A minibinder against a pyridoxamine 5'-phosphate oxidase domain protein

The target was a pyridoxamine 5'-phosphate oxidase N-terminal domain-containing protein, and the sequence used may represent just one domain of it. The site combined a largely hydrophobic helix with nearby surfaces rich in arginine and lysine.

Target sequence: MTLSPALSALADESFVSLTTFRRSGVGVSTPVWISRDGTELIVTTPRKSGKVKRLRNDPRVTLVPCDRRGRVKEGAAVVEGSARIVSDEETVERLGKVFARKYRLEYRVFLFIEGIVTRGDRTRVMLRISDR

Starting design, a minibinder of 64 residues: QPFKSPGEALEKLILLILMTKEYLREVEEEYDPEEETEDYTPESVPYDNPQVGFNIAADELGVF

The predicted pose of the binder on its target:
Amino acid sequence: MTLSPALSALADESFVSLTTFRRSGVGVSTPVWISRDGTELIVTTPRKSGKVKRLRNDPRVTLVPCDRRGRVKEGAAVVEGSARIVSDEETVERLGKVFARKYRLEYRVFLFIEGIVTRGDRTRVMLRISDR
Amino acid sequence: QPFKSPGEALEKLILLILMTKEYLREVEEEYDPEEETEDYTPESVPYDNPQVGFNIAADELGVF
């Protein structure tokens, strides 16, 4: 099974605006790094992030290309998807290398800074995103 | 992108840290706990996006 053309095109972006939903239906959008592993897109995020909390209740997501600040160009196409959380250490470590290969020095510097500015649990999980 | 000296590289790193930290504080202050009522406490407020603060800082400093 392959990604839809719309999802597959997102794998080439540096950033996408990922929207996850509260129980109320309100969307929360944040820019994320995006990559591909096989037939799914992948996103790395802290285990205790709001994205993870929201995805436990509602696996639906939308994705749209953006810049590093999350700014979306007028008329950009919104791509729909479904996300599941992956937290086993071996897979998270392997997919972390995929991000390290794509984002290189920026990835390493960010993880170092994240460890400094956060107040504890630095565990990251992965989101695997496929067609809805 | 280029750093002219080890001193400049260190200065940029320090600024990235401080600006990222400041952004996390601002996001935390905008957080509305009444919208997320279950198991929430101020001490457990998740930092949804340290990456957002880092990206803003990197953009303003002209790095990456």
């Amino acid at each position: 099974m392959t990604l839809s053309p719309a999802l597959s095109a997102l794998a080439d972006e540096s950033f996408v605006s990922l929207t996850t939903f509260r129980r109320s239906g309100v969307g929360v959008s944040t820019p994320v790094w995006i990559s591909r592993d096989g037939t799914e897109l992948i996103v790395t995020t802290p285990r205790k992030s709001g994205k993870v909390k929201r995805l436990r209740n509602d696996p639906r997501v939308t994705l749209v290309p953006c810049d590093r600040r999350g700014r979306v160009k007028e008329g950009a196409a919104v791509v729909e998807g479904s996300a599941r959380i992956v937290s086993d250490e071996e897979t998270v470590e392997r997919l972390g290398k995929v991000f390290a290969r794509k984002y290189r020095l920026e990835y390493r510097v960010f993880l170092f800074i994240e460890g400094i500015v956060t107040r504890g649990d630095r565990t990251r999980v992965m989101l695997r995103i496929s067609d809805r | 992108q280029p750093f002219k000296s080890p001193g400049e590289a260190l200065e940029k790193l320090i600024l990235l840290i401080l600006m990222t930290k400041e952004y996390l504080r601002e996001v935390e202050e905008e957080y509305d706990p009444e919208e997320e009522t279950e198991d929430y406490t101020p001490e457990s407020v998740p930092y949804d996006n340290p990456q957002v603060g880092f990206n803003i800082a990197a953009d303003e400093l002209g790095v990456f």

All structures and binding outcomes described here were computed, with no measured affinities behind them.

In the starting model, the binder's first helix laid Leu13, Leu16, Ile17, Thr20, Lys21 and Leu24 against a patch formed by target Phe112, Ile113, Ile116 and Val117. From its second helix, Pro50, Gln51 and Phe54 gathered around target Phe110, while Asp48 paired with target Arg54, and Asp59 and Glu60 with target Arg69. Each step made one substitution in the best design so far and was judged against that design.

The first step, Phe64→Ser at the binder's C terminus, sent computed binding sharply down. Phe64 had rested against target Leu105, Glu106 and Val109, with its backbone hydrogen-bonded to target Arg68. The serine variant could not be placed reliably on the target. Serine offers the same backbone, so the missing aromatic ring was the likelier cause.

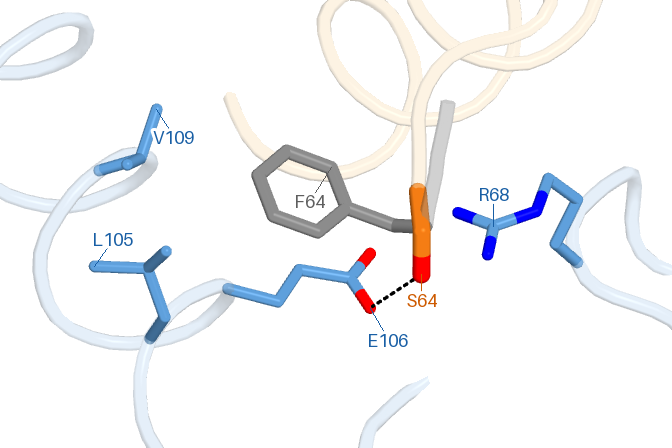
Phe64→Ser, with the old side chain in gray, the new one in orange, and target Arg68, Leu105, Glu106 and Val109 in blue. Throughout, dashed lines are the polar contacts of just the one model drawn; a bond that most other predictions lack is treated as absent in the text.

Asp59→Gln, in the second helix, was predicted to be very harmful. The aspartate had lain against target Arg68 and Arg69, forming a salt bridge with the latter, and with glutamine the model found no dependable binding mode. Removing a negative charge beside these arginines plausibly contributed, though it need not explain the whole loss.

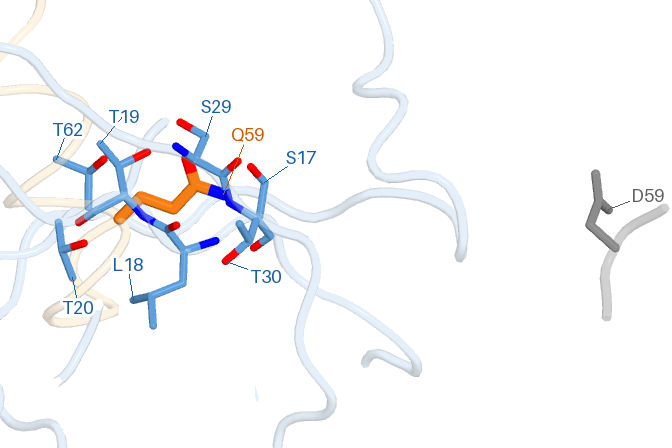
Asp59→Gln superimposed on the earlier pose, with target Ser17, Leu18, Thr19, Thr20, Ser29, Thr30 and Thr62.

With Gln51→Val, also in the second helix, the modelled interface deteriorated badly. Glutamine had reached both Trp33 and Phe110 of the target, whereas valine touched only Phe110. Binder Thr20 also lost target Val117, and binder Asn55 lost its hydrogen bond to the backbone of target Arg68. A short, β-branched side chain may have fitted poorly in both the helix and the space beside it.

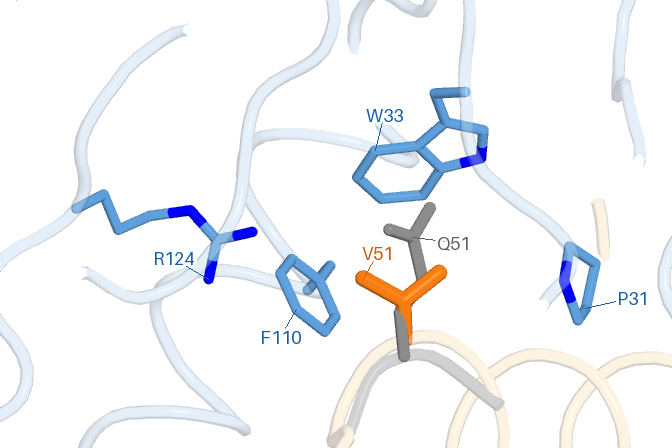
Gln51→Val beside target Pro31, Trp33, Phe110 and Arg124.

Leu13→Pro, in the first helix, scored far below the starting design. Leucine had covered target Phe112 and Ile113, and the variant had no trustworthy placement. Proline offers less hydrophobic reach and lacks the amide hydrogen a helix uses, so it may have disturbed both the contact and the helix presenting it. The starting design remained the best so far.

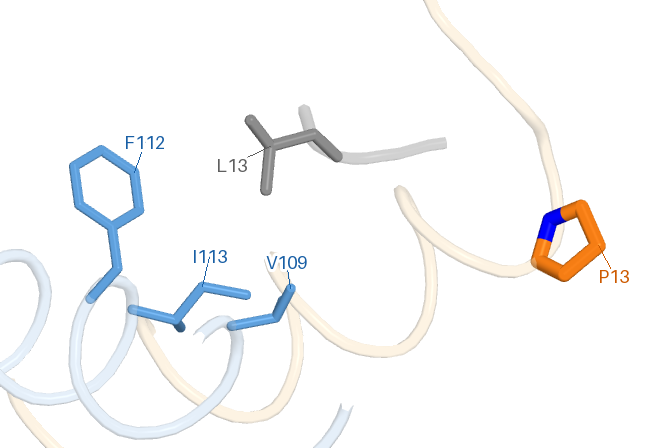
Leu13→Pro overlaid on the earlier pose, near target Val109, Phe112 and Ile113.

Computed binding went up with Asn49→His, in the second helix, and the substitution was carried forward. Asparagine had only grazed target Thr30 and Lys51, and histidine made no persistent contact at all. The binder shifted on the target, its Pro50 losing target Glu114 and its Gln51 losing target Trp33. These contacts did not explain the gain.

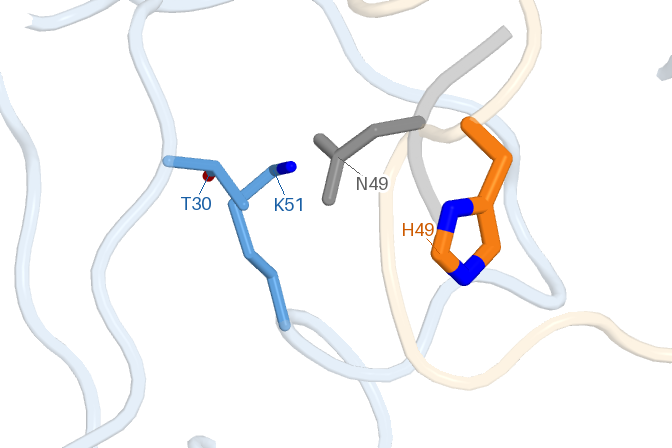
Asn49→His with target Thr30 and Lys51.

On that new background, Phe54→Met had a strongly negative predicted effect. From the second helix, the ring had sat against target Glu106, Phe110 and Ile113, and without it the binder's position became uncertain. Methionine is also hydrophobic, which suggested that the breadth and rigidity of the ring mattered as well.

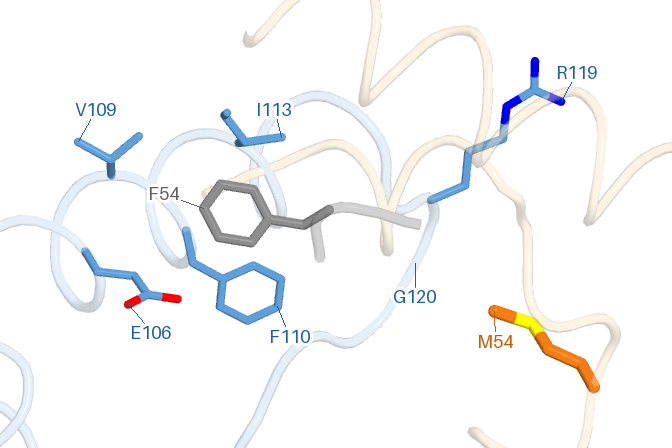
Phe54→Met superimposed on the earlier pose, with target residues including Glu106, Val109, Phe110 and Ile113.

The modelled interface improved with Pro50→Ile, which joined His49 in the best design so far. In the second helix, proline had by then touched only target Phe110, while isoleucine also reached Glu114 and Val117. A larger aliphatic side chain probably covered this face of the target helix more fully.

Contacts changed farther away too. Binder Glu38 gained a salt bridge to target Arg23, and binder Asp39 and Tyr47 met target Gly50 and Thr118, respectively. The salt bridge from binder Asp48 to target Lys51 was lost, as was a hydrogen bond from binder Asn55 to target Arg68. Some of the benefit may therefore have come from a wider adjustment.

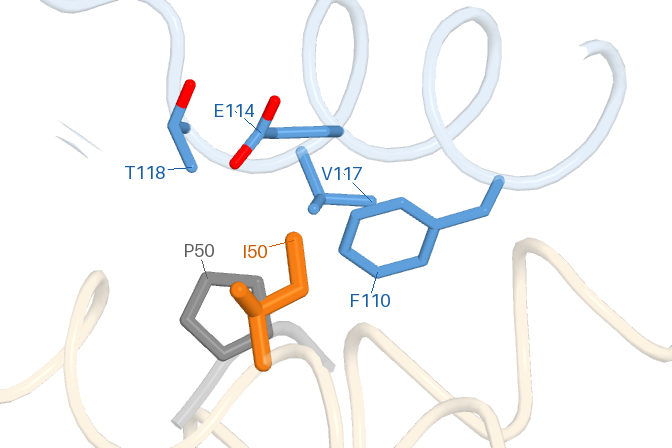
Pro50→Ile beside target Phe110, Glu114, Val117 and Thr118.

Ser44→Ala, early in the second helix, was predicted to be harmless but brought no gain, and was not kept. Serine had brushed target Lys48, Gly50 and Lys53, and alanine settled against Lys53. Binder Glu35 and Thr37 gained hydrogen bonds to target Arg22, and binder Asp39 to the backbone of target Arg23. However, Asp39 let go of target Gly50 and Arg54, and binder Leu24 of target Val117, so the changes may have cancelled.

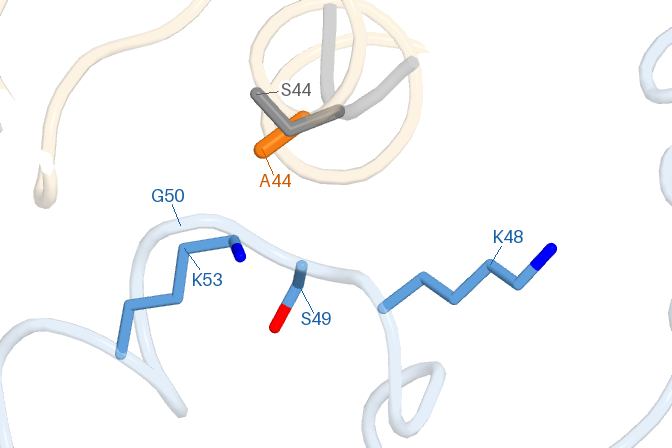
Ser44→Ala with target Lys48, Ser49, Gly50 and Lys53.

Ile50→Lys drove computed binding far down, and isoleucine stayed. Its contacts with target Phe110, Glu114 and Val117 gave way to a complex that could not be modelled with confidence. Although Glu114 might seem a partner for lysine, the position apparently favored nonpolar packing, perhaps because a charge would be costly to bury there.

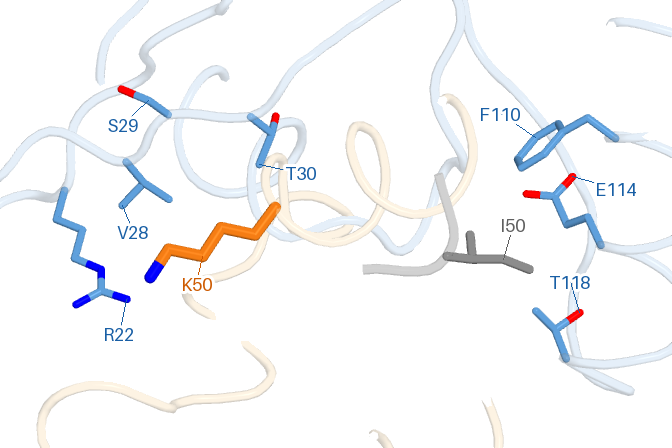
Ile50→Lys overlaid on the earlier pose, with target residues including Arg22, Thr30, Phe110, Glu114 and Thr118.

Ile17→Met, in the first helix, scored level with the best design so far and was set aside. Both side chains lay against target Ile113 and Ile116, suggesting that this spot accepted hydrophobic groups of different shapes.

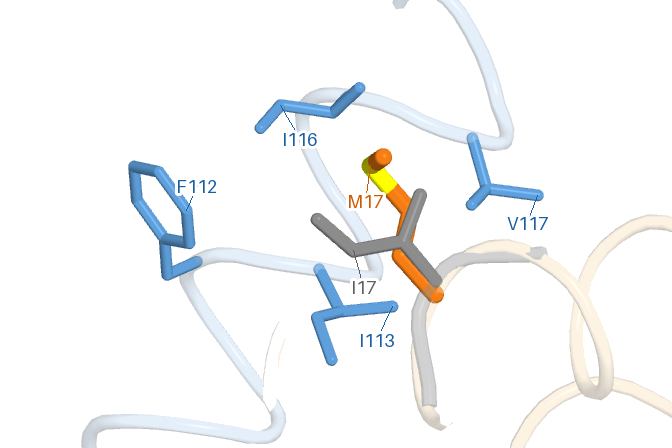
Ile17→Met facing target Phe112, Ile113, Ile116 and Val117.

The predicted effect of Glu38→Phe, in the loop between the helices, was neutral, so glutamate remained. It had made a salt bridge with target Arg23 and a backbone hydrogen bond to target Lys53. Phenylalanine instead leaned on Arg23, Lys53 and Asn57. Binder Ser44 gained contact with target Lys53, and binder Asp48 with target Gly50 and the Lys51 backbone, while binder Asp39 lost Gly50. The new contacts seemed roughly to repay the lost charge pair.

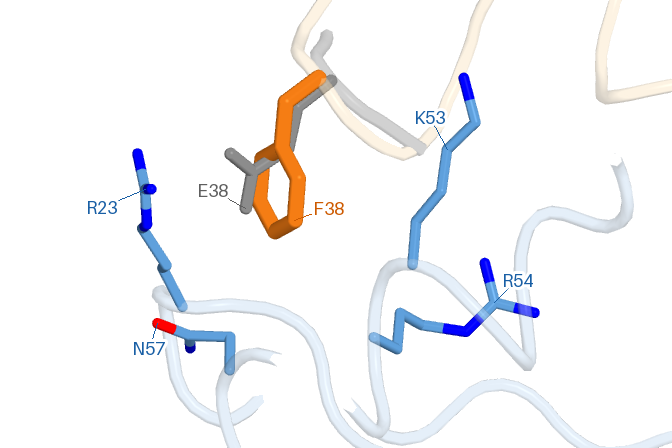
Glu38→Phe among target Arg23, Lys53, Arg54 and Asn57.

Thr20→Val left computed binding about where it was and was not adopted. This first-helix threonine had touched target Ile113, and valine added Val117. Exchanging a hydroxyl for a methyl suits such a nonpolar patch, but the extra contact was apparently of little consequence.

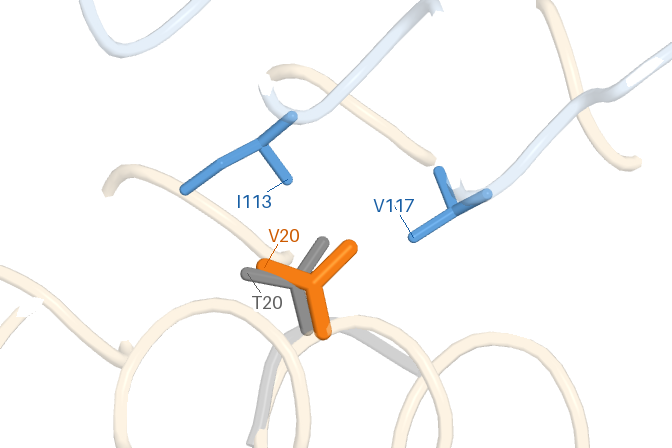
Thr20→Val opposite target Ile113 and Val117.

Phe54→Lys was predicted to be severely harmful. The ring now lay across target Glu106, Val109, Phe110 and Ile113, and the lysine variant had no well-defined docking position. Any attraction to Glu106 evidently fell short. Together with the methionine result, this suggested that a flexible chain, charged or not, was a poor replacement for the ring.

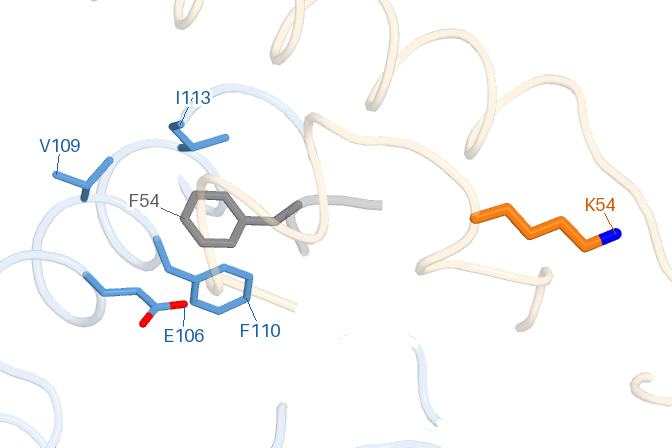
Phe54→Lys superimposed on the earlier pose, with target Glu106, Val109, Phe110 and Ile113.

Asp59→Pro made the modelled interface deteriorate, and aspartate was retained. Proline still touched target Arg68 but lost Arg69 and the salt bridge. Binder Asn55 gained hydrogen bonds to Arg68, while binder Phe64 lost its own. Both replacements tried at position 59 removed the charge, consistent with a need for an acid. The contacts did not explain why proline, usually awkward in a helix, cost less than glutamine had in the starting design.

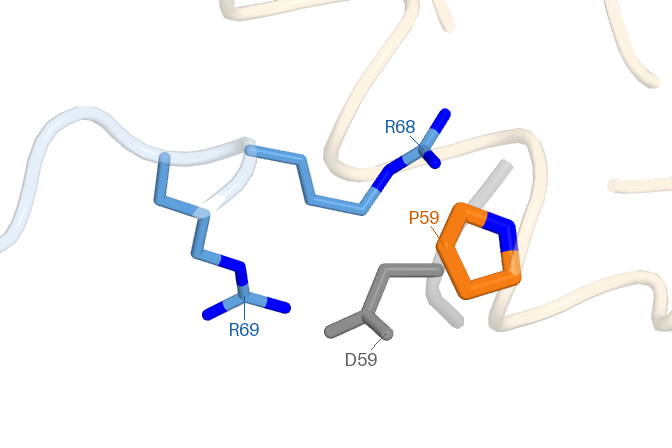
Asp59→Pro beside target Arg68 and Arg69.

Pro46→Tyr, in the second helix, was predicted to be helpful and became part of the best design so far. Proline had made no lasting contact, whereas tyrosine hydrogen-bonded to the backbone of target Val117. In the binder's loop, Glu35 gained a salt bridge and a backbone hydrogen bond to target Arg22, and Thr37 also bonded to that arginine. Binder Asp39 lost its contact with target Gly50 and its salt bridge to target Arg54. Tyrosine's reach, the removal of a helical proline and the loop contacts could each have contributed.

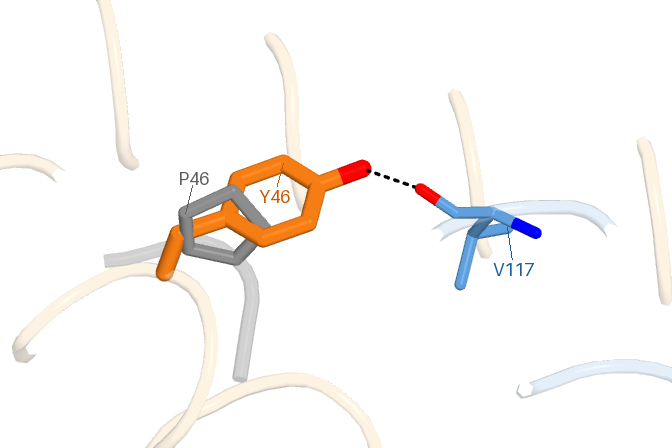
Pro46→Tyr with target Val117.

Gln51→Met scored about the same as this new design and was not carried forward. Glutamine was again touching target Trp33 and Phe110. Methionine kept both and added Val32, while binder Asn55 gained a hydrogen bond to target Arg68. Set beside the valine result, this suggested that a long side chain without β-branching mattered more than the amide.

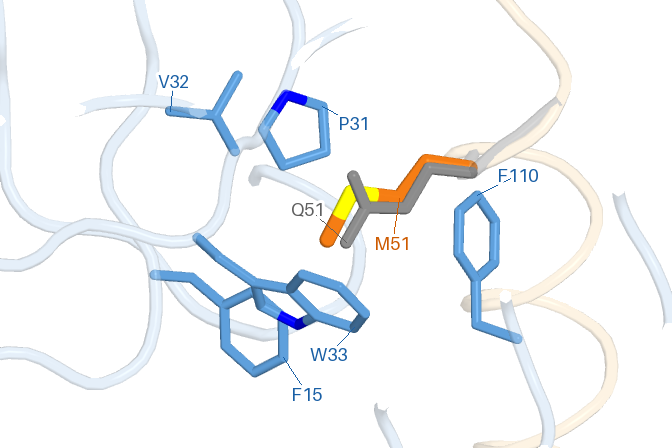
Gln51→Met among target Phe15, Pro31, Val32, Trp33 and Phe110.

Computed binding held steady with Phe3→Ala, in the binder's N-terminal loop, and the substitution was not kept. The ring had only skimmed target Leu105, and alanine had no stable contact, although binder Asp39 gained a backbone hydrogen bond to target Arg54. This phenylalanine appeared to contribute little to the interface.

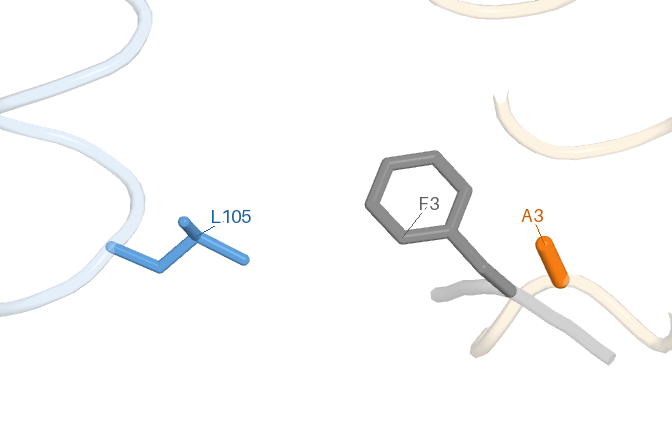
Phe3→Ala with target Leu105.

The best design overall combined Pro46→Tyr, Asn49→His and Pro50→Ile. Its predicted binding was far above that of the start, and its interface was modelled with confidence.

Final sequence: QPFKSPGEALEKLILLILMTKEYLREVEEEYDPEEETEDYTPESVYYDHIQVGFNIAADELGVF

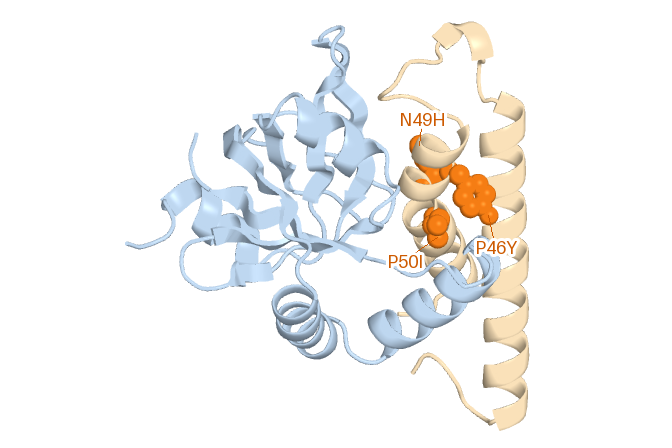
The whole final complex, with the target in pale blue, the binder in pale orange and the side chains that differ from the start as orange spheres.

The predictions favored a binder that covered the target's hydrophobic helix, with aromatic rings at binder positions 54 and 64, leucine at 13 and isoleucine at 50. Position 51 did best with a long side chain, either glutamine or methionine. Tyrosine at 46, reaching the backbone of target Val117, was preferred to proline, and histidine at 49 was favored for reasons the contacts left open. Around this core, binder acids met the target's basic residues. The best supported was Asp59 against target Arg69, since the salt bridges of binder Glu35, Asp39, Glu43, Asp48 and Glu60 were never tested directly.

Binder positions 3, 17, 20, 38 and 44 each tolerated the one alternative tried, without predicted benefit. The changes to avoid, as modelled, were flexible chains in place of Phe54, a small polar residue at 64, lysine at 50, valine at 51, proline at 13 and loss of the acid at 59.